# Side-chain replacements in a minibinder against a DsbE family protein

The target is a DsbE family thiol:disulfide interchange protein from Acetobacteraceae.

Target sequence: MLLNFFASWCVPCVIEHPQLMKMMRDGVAVLGVAYKDKPEDSLGFLRRHGNPFAKLGVDQPGRVAIDYGLYGVPETYLIDKGGIIRWRWAGPITEEILAQQINPLLKRFA

Starting binder: GIEALFDALEALLKSQKDGENDRAIFSIVKRIAAEAGGDKERRRRARNILRTYPDNHTISRIFLIVLLLLLSDDDDEIIEIR

All structures and binding outcomes here are computed predictions, not measurements.

## R23N + F63L

This variant is a much poorer predicted binder than the starting design. The binder's Arg23 lies against target Ile84, despite the nearby positive charge of target Arg86, and its Phe63 covers target Gly83. Asn23 and Leu63 only graze that loop. An exposed glycine leaves room for a large partner, so the smaller side chains may leave this patch uncovered.

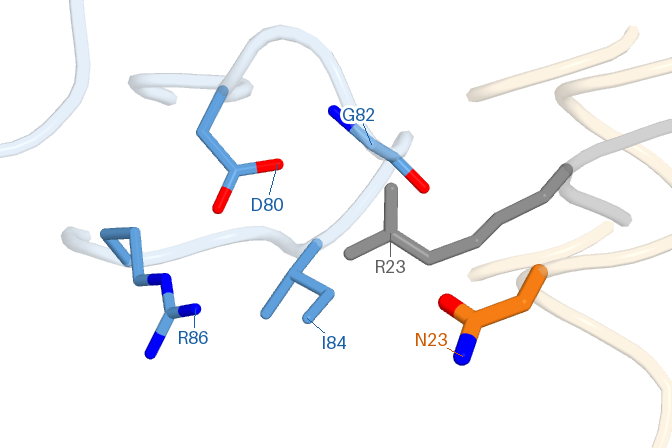
R23N near target Asp80, Gly82, Ile84 and Arg86, with the old side chain gray, the new one orange and target residues blue. These views use one predicted model apiece and draw its polar contacts as dashes; a bond that most other predictions lack is treated as absent in the text.

## S72A + D76S

The pair gives a better predicted binder and becomes the current lead. The binder's Ser72 hydrogen-bonds to target Lys55 through both side chain and backbone, and Ala72 keeps only the backbone bond. Position 76 has no lasting contact either way. The contacts don't explain the gain, but the hydroxyl at 72 appears dispensable.

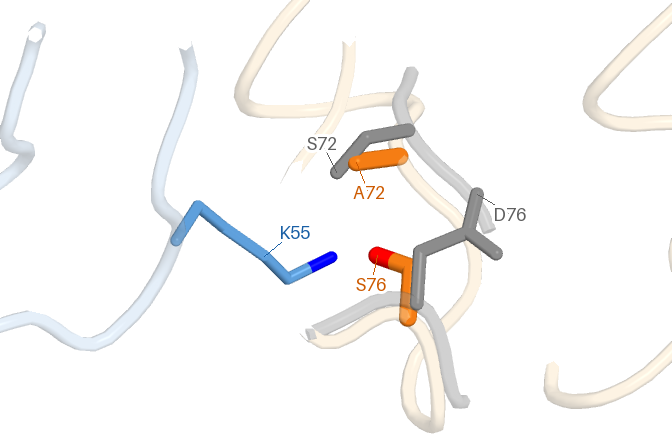
S72A + D76S beside target Lys55.

## D18N + L67T

As a predicted binder, this variant is about level with the current lead, which stays. Neither binder position holds a steady target contact before or after. The binder's Phe63 slips off target Gly83 at no evident cost.

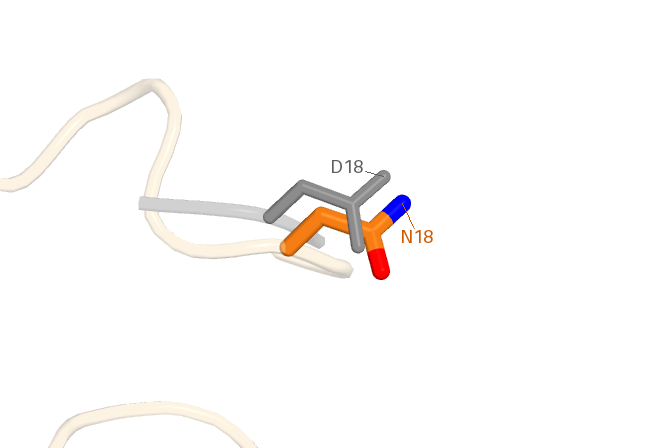
D18N, with no target residue near enough to draw.

## R47I + E77D

These replacements make a poorer predicted binder. Binder position 47 stays clear of the target, while Glu77, in the binder's tail, rests on target Leu43. Aspartate keeps the charge but is one methylene shorter, and it merely brushes target Leu56. Lost reach could be responsible, as could an effect of Ile47 on the binder's own helix.

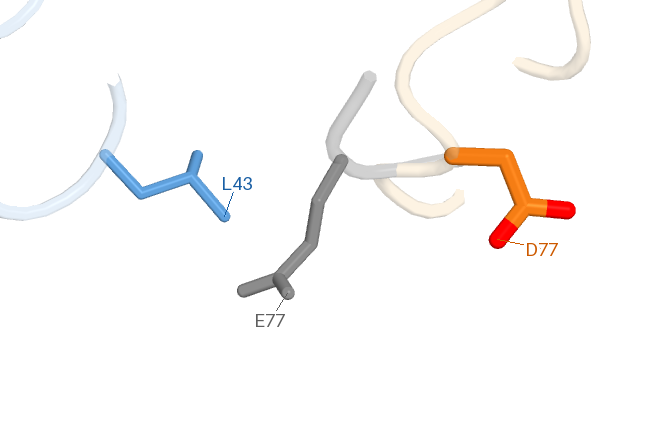
E77D beside target Leu43.

## R23N + I81W

The result is a much poorer predicted binder. The binder's Asn23 shifts from target Ile84 to Gly82. Its Ile81 sits among target Val33, Gly57, Val58 and Val64 and pairs backbones with Val58. Trp81 keeps the side-chain contacts and reaches target Asp59, but loses the backbone bond. The bulky indole may pry the tail off the target strand, though R23N is also a suspect.

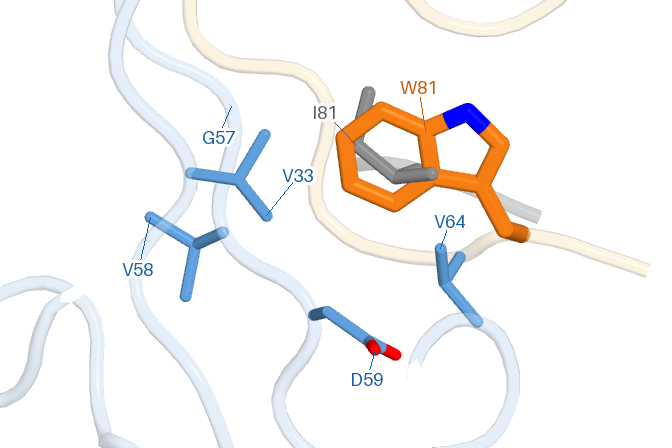
I81W among target Val33, Gly57, Val58, Asp59 and Val64.

## R23V + L69M

This one is a poorer predicted binder than the current lead. The binder's Val23 still meets target Ile84 and removes the like-charge pairing with Arg86. Met69 keeps Leu69's contacts with target Leu31, Lys55 and Leu56, adding Val33. Both look harmless, so the contacts leave the decline unexplained.

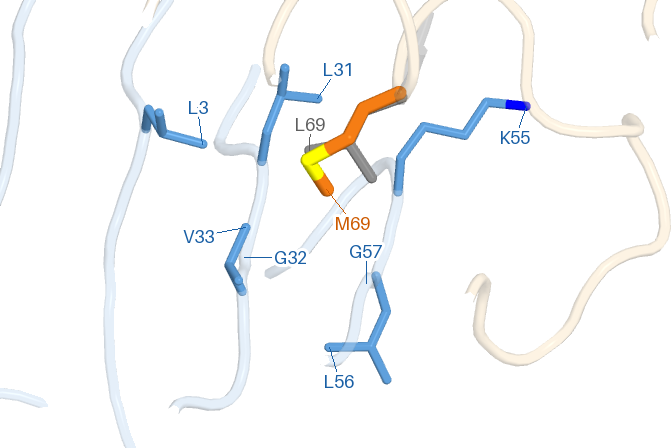
L69M near target Leu31, Val33, Lys55 and Leu56.

## R23L + F63Y

A poorer predicted binder comes out of this pair. The binder's Tyr63 stays on target Gly83 and adds a hydrogen bond to its backbone, but Leu23 only skims Gly82 through Ile84. Binder Phe26 and Val66 also lose target Lys81 and Ile79, respectively. Looser packing along this loop may outweigh the new bond.

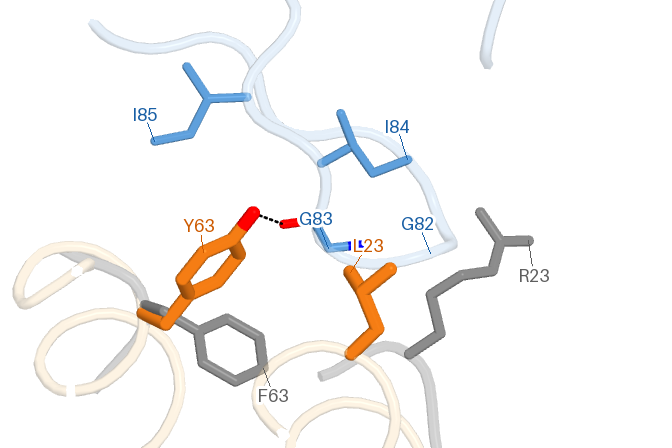
R23L + F63Y against target Gly82, Gly83, Ile84 and Ile85.

## L69M + E77R

Together these yield a much poorer predicted binder. The binder's Met69 again adds target Val33, while Arg77 largely gives up Glu77's contact with target Leu43. Target Lys55 loses both its hydrogen bond to the binder's Ala72 backbone and its salt bridge to binder Asp74. That suggests a displaced loop, which either replacement could cause.

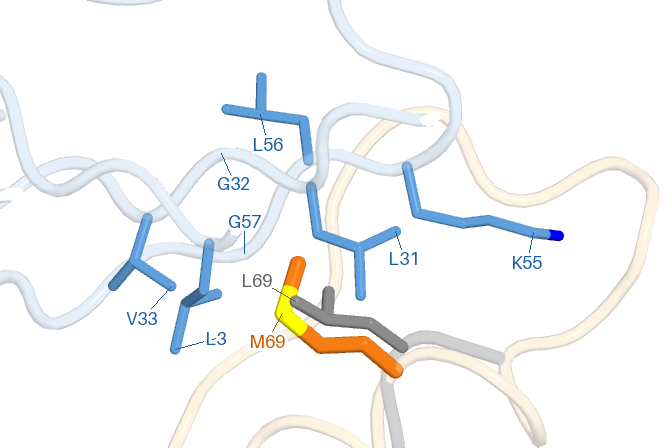
L69M surrounded by target Leu3, Leu31, Val33, Lys55 and Leu56.

## F26V + R82Y

This variant is a far poorer predicted binder. The binder's Phe26 spans target Met1, Lys81, Gly82 and Gly83, whereas Val26 reaches only Gly83. At the binder's end, Tyr82 settles on target Pro61 and Arg63, where Arg82 had only brushed Val64. Losing the broad aromatic face at 26 is the likelier cause.

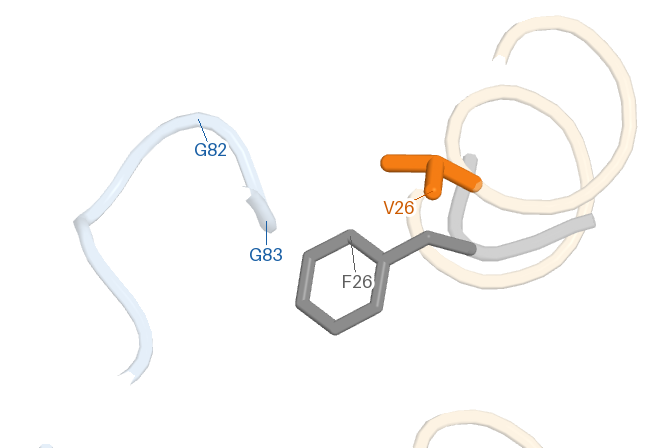
F26V near target Gly82 and Gly83, with the old binder laid onto the new pose.

## I62L + E77M

The outcome is a poorer predicted binder. The binder's Leu62 touches the same target residues as Ile62: Leu3, Phe5, Tyr68, Tyr77 and Ile85. Met77 leaves target Leu43 and just grazes Leu56. The cost may lie in the tail, or in how differently branched side chains fill the hydrophobic pocket.

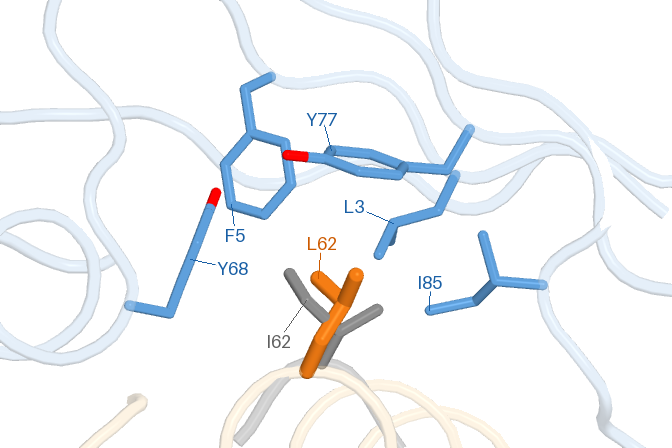
I62L among target Leu3, Phe5, Tyr68, Tyr77 and Ile85.

## K30E + L70I

This is a comparable predicted binder, so the current lead stays. The binder's Lys30 hydrogen-bonds to the backbone of target Lys81, which Glu30 hardly contacts. Meanwhile, the backbones of binder Leu69 and Ile70 gain hydrogen bonds to target Lys55. These changes may cancel, or each may matter little.

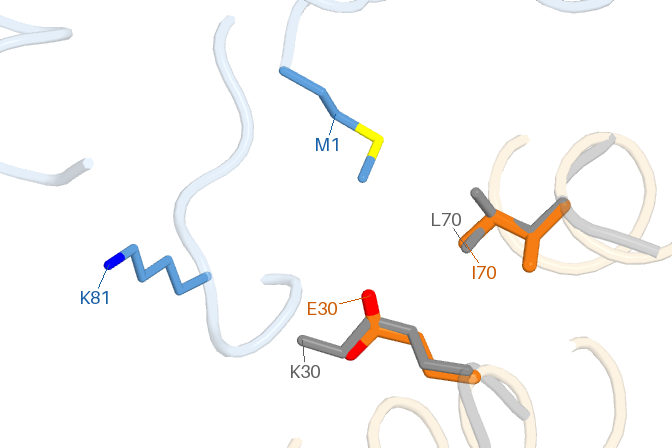
L70I + K30E near target Met1 and Lys81.

## T58K + D73K

With both lysines, the variant is a better predicted binder and takes over as the current lead, retaining S72A + D76S. Binder position 58 makes no steady contact, and 73 only brushes target Lys55 before and after.

The neighbors change instead. The binder's Asp75 now hydrogen-bonds to target Asn51 and pairs backbones with Ala54, and its Leu70 backbone bonds to target Lys55. Binder Asp74 loses its salt bridge, Glu77 leaves target Leu43, and Leu69 no longer rests on target Lys55. Breaking up the run of aspartates may let the loop settle better, though neither lysine is tested alone.

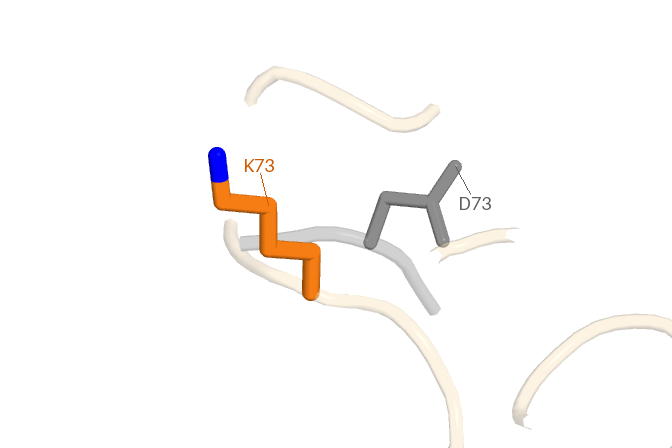
D73K, with no target residue close enough to show.

## F26I + K30E

This combination is a much poorer predicted binder, with no reliable bound arrangement from which to read new contacts. In the current lead, the binder's Phe26 covers target Met1 and Lys81 through Gly83, while Lys30 hardly reaches Lys81. K30E was tolerated in an earlier background, so suspicion falls on losing the ring at 26.

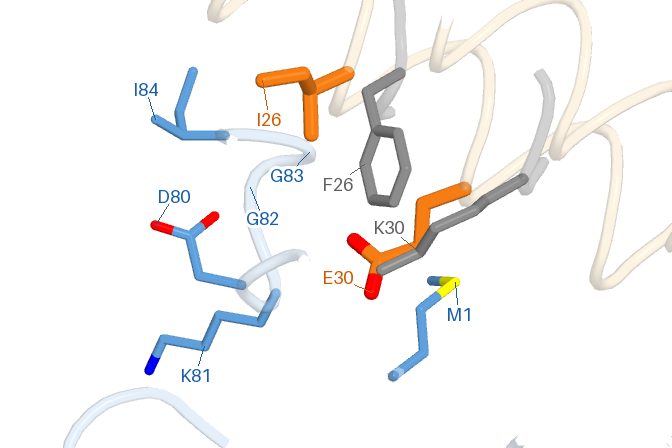
F26I + K30E near target Met1 and Asp80 through Ile84, with the variant laid onto the earlier design's pose.

## K14A + D75E

The variant is an equally good predicted binder, near enough, and is not carried forward. Binder position 14 has no steady contact in either form. Glu75 loses Asp75's hydrogen bond to target Asn51 but keeps the backbone pairing with target Ala54, suggesting that the side-chain bond is expendable.

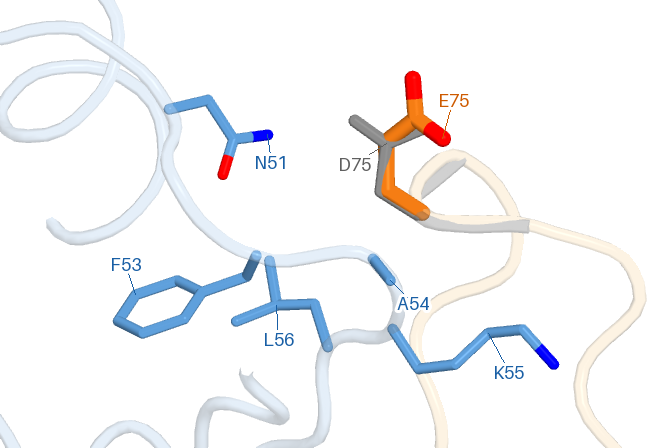
D75E near target Asn51, Phe53, Ala54, Lys55 and Leu56.

## I62E + I81F

Here the variant is a poorer predicted binder. The binder's Glu62 abandons target Phe5, Tyr77 and Ile85 to lie by Asp67 and Tyr68, plausibly because burying a carboxylate is costly. Binder Arg61 gains a salt bridge to target Asp67, but Ile65 loses target Leu3. Phe81 keeps the backbone bond to target Val58 while losing side-chain contact with Val58 and Asp59, so it may contribute too.

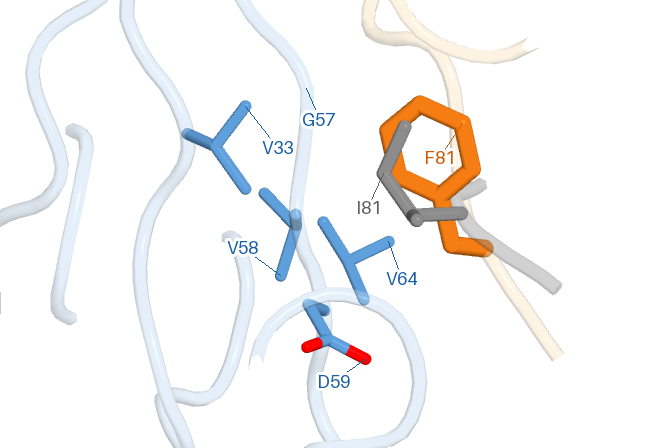
I81F among target Val33, Gly57, Val58, Asp59 and Val64.

## I65P + L69F

These changes produce a far poorer predicted binder. The binder's Ile65 fits against target Leu3, Phe5 and Tyr68, whereas Pro65 meets only Val33. Proline also lacks the backbone NH that a helix needs and may distort this one. Phe69 extends Leu69's contacts from target Leu31 and Leu56 to Val33, Lys55 and Gly57, but its own effect can't be separated.

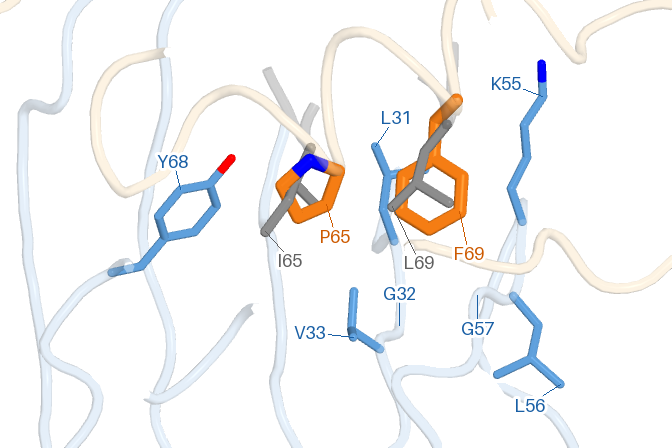
L69F + I65P near target Leu31, Val33, Lys55, Leu56 and Tyr68.

## The resulting design and what the target wants

The best design carries S72A + D76S + T58K + D73K. It is a better predicted binder than the start, with a confidently modelled interface.

Final binder: GIEALFDALEALLKSQKDGENDRAIFSIVKRIAAEAGGDKERRRRARNILRTYPDNHKISRIFLIVLLLLLAKDDSEIIEIR

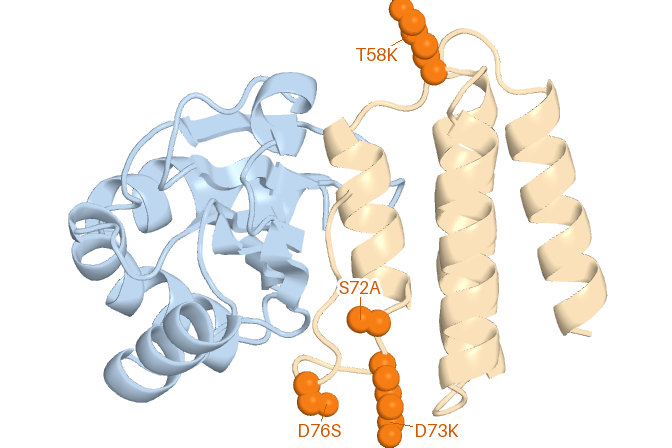
The final complex, with the target pale blue, the binder pale orange and side chains that differ from the start as orange spheres.

The predictions favor a helix that sets branched aliphatic side chains on the target's hydrophobic sheet. Binder Ile62 and Ile65 cover the area around target Leu3, Phe5 and Tyr68, Val66 meets target Ile79, and Leu69 meets target Leu31 and Leu56. Variants with a charge at 62, proline at 65, or methionine or phenylalanine at 69 all fare worse, although each carries a second replacement.

Over the target's Gly82 and Gly83 loop, the predictions favor large side chains, especially the binder's aromatic Phe26, with Arg23 alongside on target Ile84. No variant replacing either holds its ground, even when it removes the like-charge pairing with target Arg86.

The binder's tail is modelled as an added strand, with the backbones of Ile79 and Ile81 bonding along target Leu56 and Val58 and Ile78 covering target Leu43. Isoleucine looks preferable to an aromatic at 81, and Glu77 is safest kept, although its role is unclear. In the preceding loop, the predictions favor fewer aspartates and backbone hydrogen bonds to target Ala54 and Lys55, while individual side-chain hydrogen bonds and the salt bridge appear optional.